The site on inosine triphosphate pyrophosphatase posed a problem of mixed chemistry. Aromatic rings, methionines and a leucine, spread over helices and loops, lay beside amides, hydroxyls and charges of both signs. A binder had to cover the nonpolar surface without stranding those polar groups away from water or a partner. All structures and binding outcomes described here were computed, not measured.

Target sequence: MTILQSILFVTGNKHKLADVKNILGDRFEIKNHDYDLPEIQGSVKEVVLEKCKAAAEIVKGPVLVEDTWLGYKAMNGLPGPYVKWFLNSVGPDGLYRMVSAFDTKEAQAGCTFGYTKGPGKPIHLFEGILDGQVVPPRGSNGFGWNSIFQPNGHKHTYAEMTDEERNSCSHRYLAAMKLRDFLESEKN

Starting minibinder, 64 residues: SMTLVERIRRAAAKLDPEALELFREFIRILANAARRRGQRRERVGDEIVDFDELLRVVERALAQ

The two are predicted to dock like this:
Amino acid sequence: MTILQSILFVTGNKHKLADVKNILGDRFEIKNHDYDLPEIQGSVKEVVLEKCKAAAEIVKGPVLVEDTWLGYKAMNGLPGPYVKWFLNSVGPDGLYRMVSAFDTKEAQAGCTFGYTKGPGKPIHLFEGILDGQVVPPRGSNGFGWNSIFQPNGHKHTYAEMTDEERNSCSHRYLAAMKLRDFLESEKN
Amino acid sequence: SMTLVERIRRAAAKLDPEALELFREFIRILANAARRRGQRRERVGDEIVDFDELLRVVERALAQ
Repeated sequence: MTILQSILFVTGNKHKLADVKNILGDRFEIKNHDYDLPEIQGSVKEVVLEKCKAAAEIVKGPVLVEDTWLGYKAMNGLPGPYVKWFLNSVGPDGLYRMVSAFDTKEAQAGCTFGYTKGPGKPIHLFEGILDGQVVPPRGSNGFGWNSIFQPNGHKHTYAEMTDEERNSCSHRYLAAMKLRDFLESEKN
Repeated sequence: SMTLVERIRRAAAKLDPEALELFREFIRILANAARRRGQRRERVGDEIVDFDELLRVVERALAQ
């Protein structure tokens, strides 16, 4: 039997973990631990770099971290990496209503993975970005802001898709494919 | 082209009061976080933004 390479994904978000397992689980054994990592304010790159550095110091070995963002064109990319704070305050309905009076509902969904082999080793970033529209909430198969995000070229919100449909086109899928390609091209 | 402050001012004039309250809470969260870091302005896209100014724009709209 082939033993799959293990990836330790440091996250407290069970839904992100499930999606990563769905996307990468045929190639990698996805292990998980939830550590209390710093939540700094800054660019997505700065946030992920600090998360990855902190996780590596705790684990003392290879780690994967992730930050998800949702950027509204009308608001110069806000809420951006702060979308979790906004969700916790106002829910998916509020996230839609925030942008409802602006001239455009164009948005980008983004996922940035950070991966390192350990403390003091290089941190590699893998970003997936998917263009879409913010719409009134639709669908019941989702989490977070999935019910208000409709990817361009699709008739459905993330929450109207099956997990398999979403995980074959999503911002997280796009980022995960870059991570996979990196890990498979690295021969050690 | 129009600044983020100007776009928010125009949008605030069109938002119903409930949506405007939600938007104020968003801006308040960002402004408080910036104050805790000792920062009055942050980069948002290509602009440097004063979140206290944005909060005042939204609060002024709510008072009308």

In the starting model, binder helix 1 lay against the target loops around N76 and F102, helix 2 crossed the helical surface around target W85, F86 and M98, and two strands reached target N76. Each variant was made from the best design so far, called the reference, and compared with it.

## Variant 1: V44A

Relative to the reference, V44A greatly weakened the predicted association with the target. Valine, on binder strand 1, had rested against target N76 and L78, whereas alanine reached only L78. Binder G45 gained a backbone hydrogen bond to target N76 and binder A33 met target W85, while binder A11 lost target A101. The new contacts apparently could not make up for valine's two methyl groups against the loop. V44 was retained.

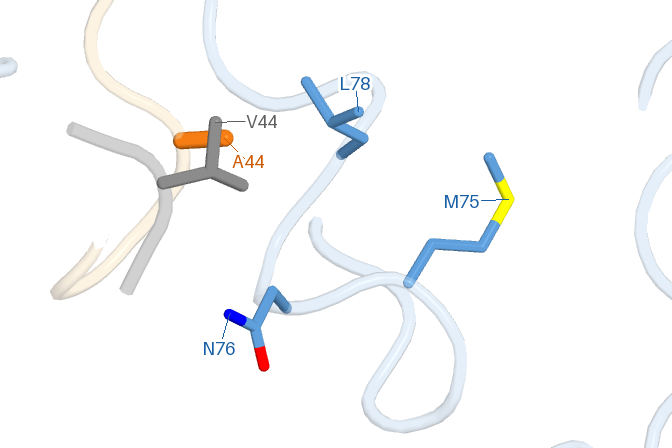
V44A, with the old side chain in gray, the new one in orange, and target M75, N76 and L78 in blue. The close-ups each come from a single predicted structure, whose polar contacts are dashed; some don't hold up in repeat predictions, and the text doesn't count them.

## Variant 2: A19S

With A19S, the binder was predicted to hold the target more strongly. Alanine on helix 2 had only grazed target R97, and serine settled against it. Elsewhere, binder I29 gained target F86 and binder L30 lost target Y82. A small hydroxyl-bearing side chain plausibly suited the charged neighborhood better than a methyl group. This variant became the reference.

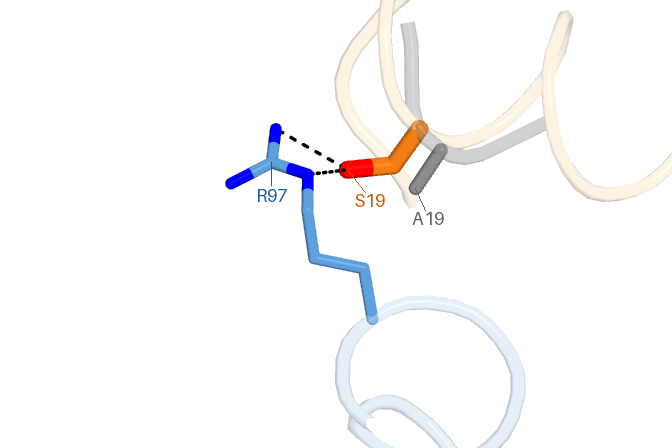
A19S beside target R97.

## Variant 3: E25M/I29M

In the E25M/I29M variant, modelled recognition of the target was about equal to that of the reference. On helix 2, E25 gave up a hydrogen bond to target S89, and its replacement only brushed target S89 and V90. Binder M29 lay against target W85 and F86, as isoleucine had. The replacements may have been individually neutral or may have offset each other, and the pair was not kept.

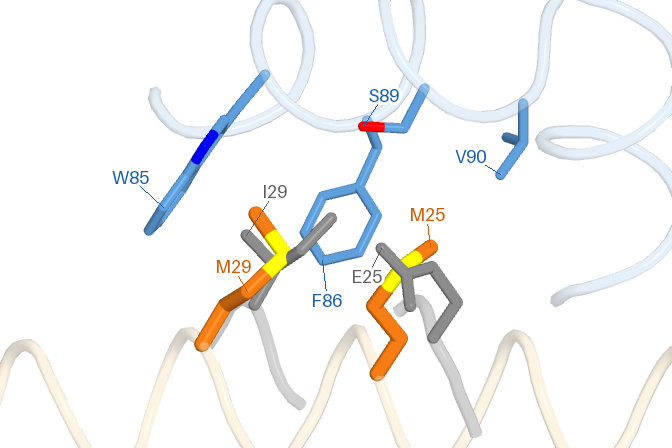
E25M and I29M with target W85, F86, S89 and V90.

## Variant 4: L22I/V44A

Applied to the reference, L22I/V44A was predicted to be highly detrimental to binding. I22 on helix 2 kept leucine's contacts with target V90 and R97 and added G94. Binder A44 preserved a backbone hydrogen bond to target N76 but again stopped packing against it, although binder G45 bonded to that residue and binder F51 reached target L78. Since V44A alone had been costly, it was the likelier cause. Both replacements were dropped.

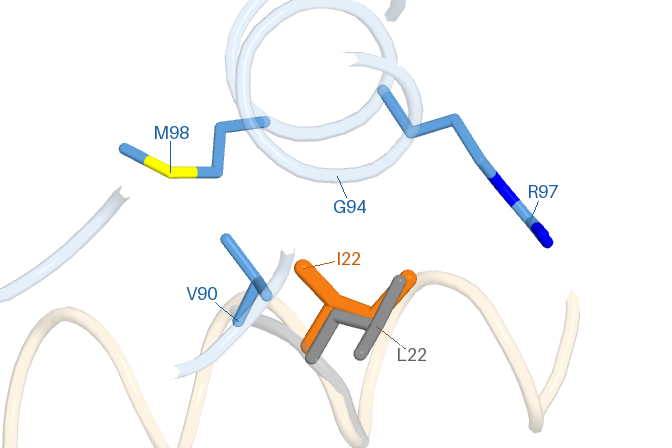
L22I among target V90, G94, R97 and M98.

## Variant 5: F23L/I29M

The F23L/I29M variant was expected to bind more avidly than the reference. F23 on helix 2 had pressed against target M75, M98 and F102, whereas leucine scarcely reached the two methionines. Binder M29 kept target W85 and exchanged F86 for Y82. Binder E18, L22 and F26 gained packing with target R97, G94 and L78, respectively. Removing a bulky ring may have let the helix seat better, though neither replacement was tested alone. Both were carried forward.

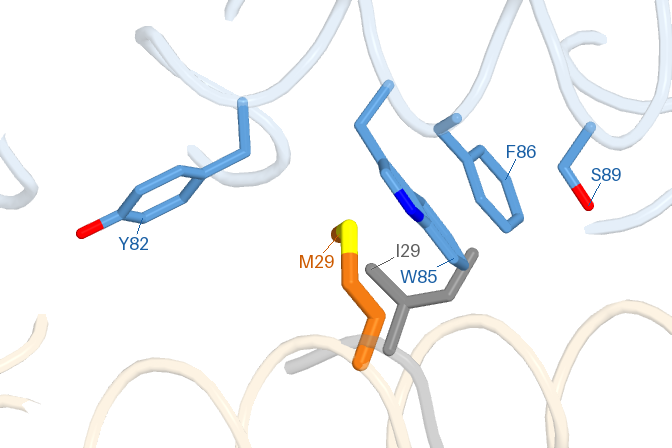
I29M with target Y82, W85, F86 and S89.

## Variant 6: L4M/L23F

Upon L4M/L23F, the complex was predicted to form less readily. M4 on helix 1 added target L78 to leucine's contacts with M75 and N76. The restored binder F23 lay against target M75 and F102, while binder E18 lost its packing with target R97. The wider contacts at the replaced positions did not explain the decline, which fitted a preference for leucine at 23 without proving it. The reference stood.

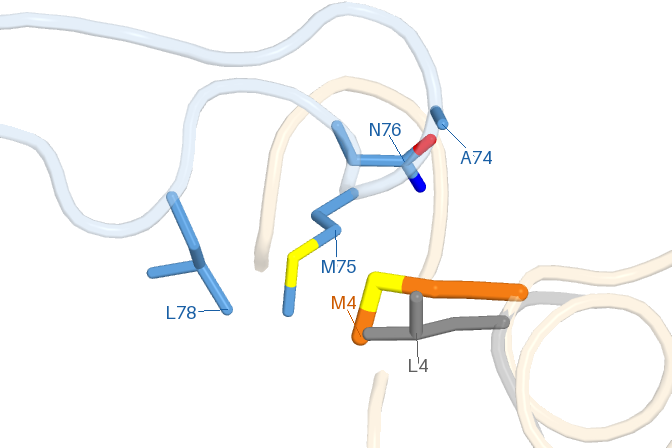
L4M near target A74, M75, N76 and L78.

## Variant 7: E25F/V44I

Compared with the reference, E25F/V44I weakened the computed association. Binder F25 traded glutamate's hydrogen bond to target S89 for packing against S89 and V90, and binder I44 reproduced valine's contacts with target N76 and L78. Elsewhere, binder D16 lost a salt bridge to target R97 and binder L22 left target G94. Extra bulk at either position may have shifted the binder. Neither replacement was kept.

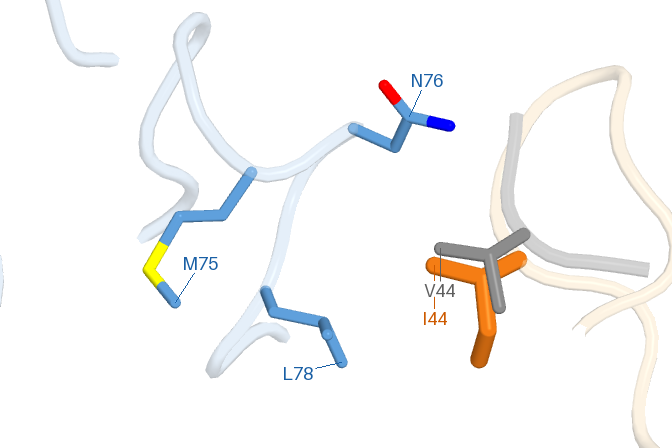
V44I beside target M75, N76 and L78.

## Variant 8: R7Y/M29L

Given R7Y/M29L, the binder was predicted to bind far less strongly. No reliable model of the complex emerged, so the new contacts were unknown. R7 on helix 1 had hydrogen-bonded to target N76 and the backbone of A74 while leaning on F102, and binder M29 had covered target Y82 and W85. Tyrosine lacks arginine's several hydrogen-bond donors, a plausible cause, although M29L may have contributed. The pair was discarded.

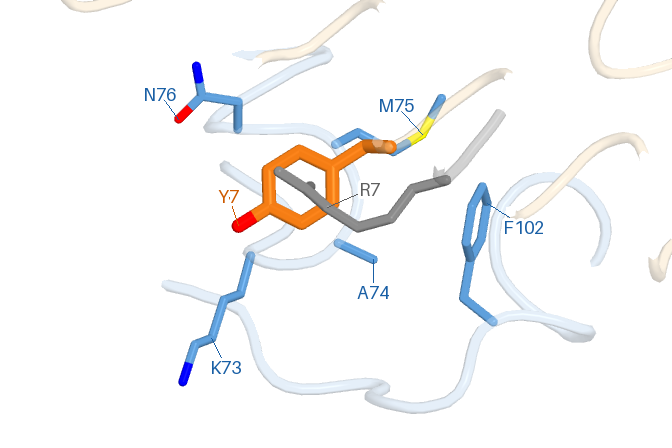
R7Y with target K73, A74, M75, N76 and F102.

## Variant 9: L30M/R37W

In the L30M/R37W variant, predicted recognition was far poorer than in the reference. On helix 2, M30 kept target Y82 but exchanged L78 for F86, and W37 rested on target Q41 as arginine had. Binder F51 gained target L78, and binder L22 lost target G94. These modest shifts did not account for so large a drop, nor show which replacement caused it. The reference was unchanged.

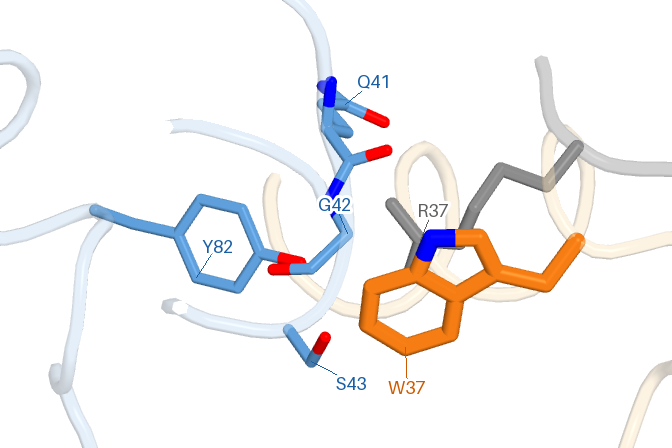
R37W near target Q41, G42, S43 and Y82.

## Variant 10: L4A/R7N

Introduced into helix 1, L4A/R7N was predicted to harm binding severely, and the binder could not be placed with confidence. Alanine lacks most of the surface that leucine had laid against target M75 and N76. Asparagine can form hydrogen bonds but was probably too short to span target A74, N76 and F102 as arginine had. Either loss could have mattered, and L4 and R7 stayed.

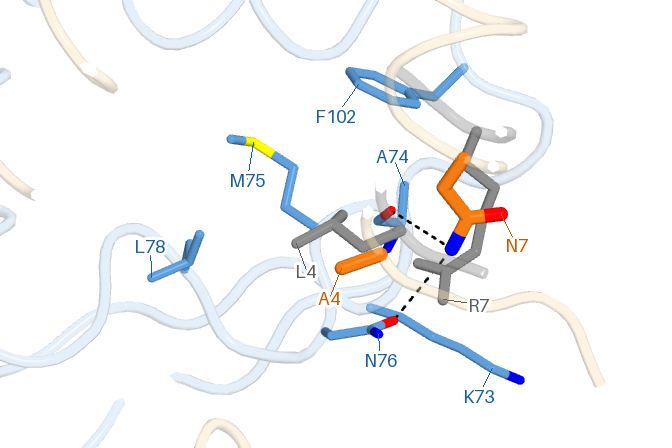
L4A and R7N with target A74, M75, N76, L78 and F102.

## Variant 11: L23A/V44T

The L23A/V44T variant was expected to bind much less avidly than the reference, and its docking was uncertain. Binder L23 had only skimmed target M75 and M98, but shortening it may have left a cavity. Threonine resembles valine in shape, yet would bring a hydroxyl to the position packed against target N76 and L78. The two effects could not be separated, and the variant was set aside.

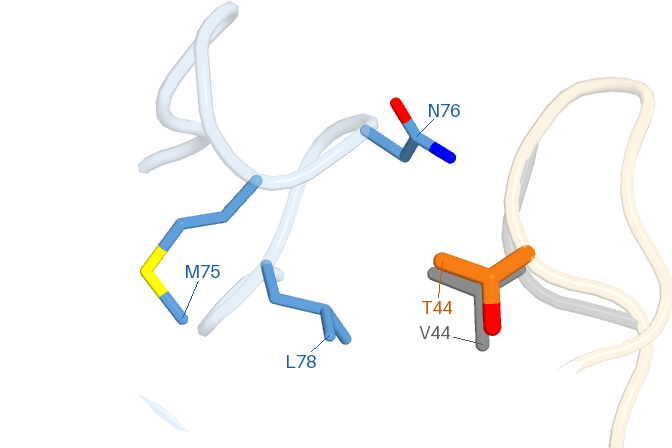
V44T beside target M75, N76 and L78.

## Variant 12: L15A/E25M

Upon L15A/E25M, the complex was predicted to form more readily. In the binder loop, A15 retained little of leucine's contact with target A101. Binder M25 gave up the hydrogen bond to target S89 and sat against V90, which it had only brushed in variant 3. Binder R10 gained a salt bridge to target D103, and binder L22 and L23 met target R97 and F102, respectively, while binder S19 lost a hydrogen bond to R97. The benefit may have come from this broader resettling. The pair entered the reference.

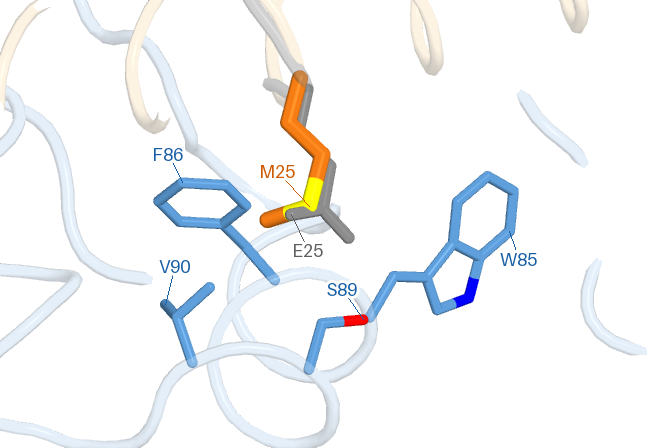
E25M with target W85, F86, S89 and V90.

## Variant 13: K14R/L30M

Relative to the reference, K14R/L30M strengthened the modelled association. R14 on helix 1 kept lysine's salt bridge to target D103 and replaced packing against target A101 with a hydrogen bond to its backbone, a dual role suited to a guanidinium group. Binder M30 held target Y82 and released L78, which binder F51 picked up. Binder S19 gained a hydrogen bond to target S100. L30M was thus tolerable here, casting suspicion on R37W in variant 9, although the backgrounds differed. Both replacements were carried forward.

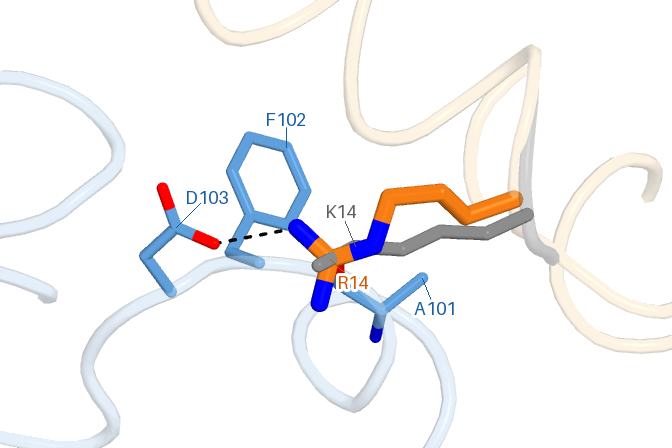
K14R beside target A101, F102 and D103.

## Variant 14: L4R/I8V

With L4R/I8V, the binder was predicted to hold the target far less strongly, and no dependable arrangement was found. On helix 1, L4 had covered target M75 and N76, and I8 had touched target F102. A charge in place of leucine, a shorter reach toward the ring, or both may have unseated the helix. Neither replacement was adopted.

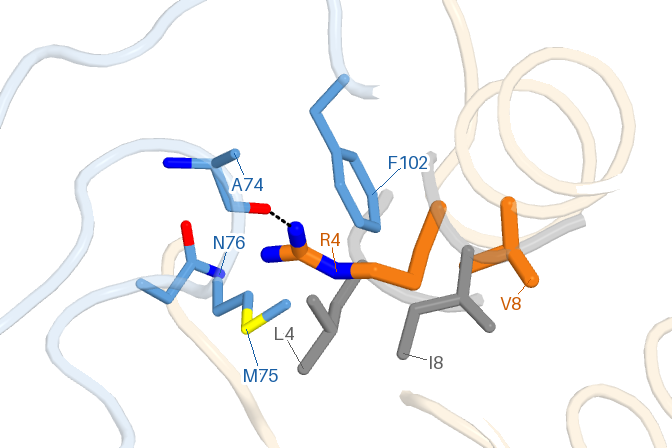
L4R and I8V with target A74, M75, N76 and F102.

## Variant 15: A11K/E47D

In the A11K/E47D variant, computed recognition was much poorer than in the reference, and the binding geometry was unresolved. A11 on helix 1 had fitted against target A101 and F102, where lysine may have lacked room. E47 on strand 2 had hydrogen-bonded to target N76, which the shorter aspartate might not reach. The reference was retained.

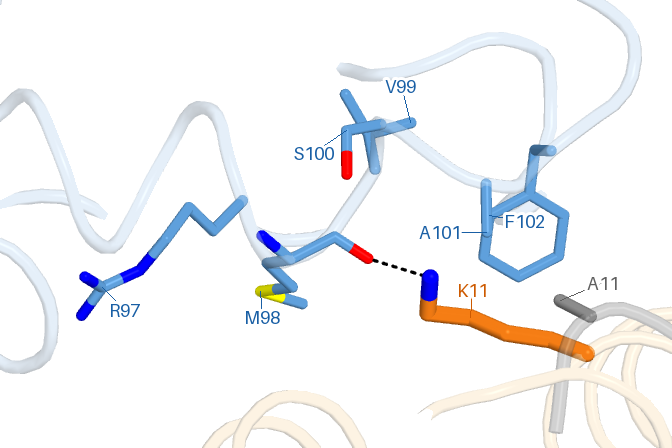
A11K near target R97, M98, S100, A101 and F102.

## The resulting design

The best design was variant 13, carrying K14R/L15A/A19S/F23L/E25M/I29M/L30M. Its predicted binding was far better than that of the start, and its interface was modelled with confidence.

Final sequence: SMTLVERIRRAAARADPESLELLRMFIRMMANAARRRGQRRERVGDEIVDFDELLRVVERALAQ

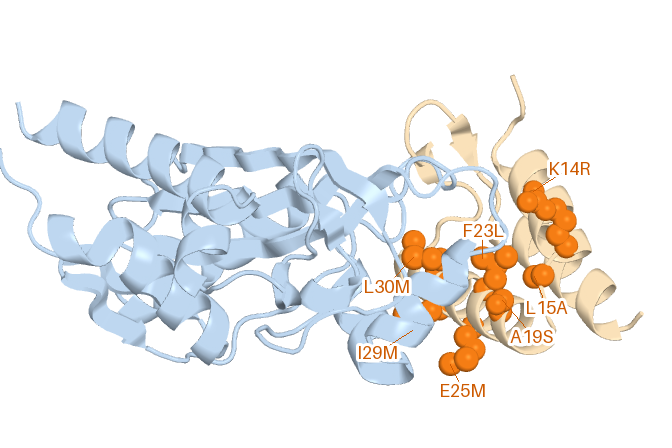
The final complex, with the target in pale blue, the binder in pale orange and the side chains that differ from the start as orange spheres.

## What the target favored

The predictions favored a nonpolar face on helix 2. Binder F26 lay at its center against target M75, L78, P79, F86 and M98. Around it, leucines at 22 and 23 and flexible methionines at 25, 29 and 30 covered target V90 and the aromatic Y82, W85, F86 and F102. Against the target loops, the favored binder residues were aliphatic: L4, I8, a small A11, and V44.

At the polar edges, the models favored matched partners. Binder R7, E47 and the V44 backbone bonded to target N76, binder R10 and R14 paired with target D103, and binder D16 and E18 paired with target R97. Binder S19 and R37 hydrogen-bonded to target S100 and Q41, respectively.

Only the gain from serine at 19 and the penalty for alanine at 44 were isolated. On the weaker evidence of paired replacements, the predictions favored keeping leucine at 23 and glutamate at 47, and avoiding aromatic replacements at 7, 25 and 37, shorter side chains at 4, 7 and 8, and charged or polar groups at 4, 11 and 44.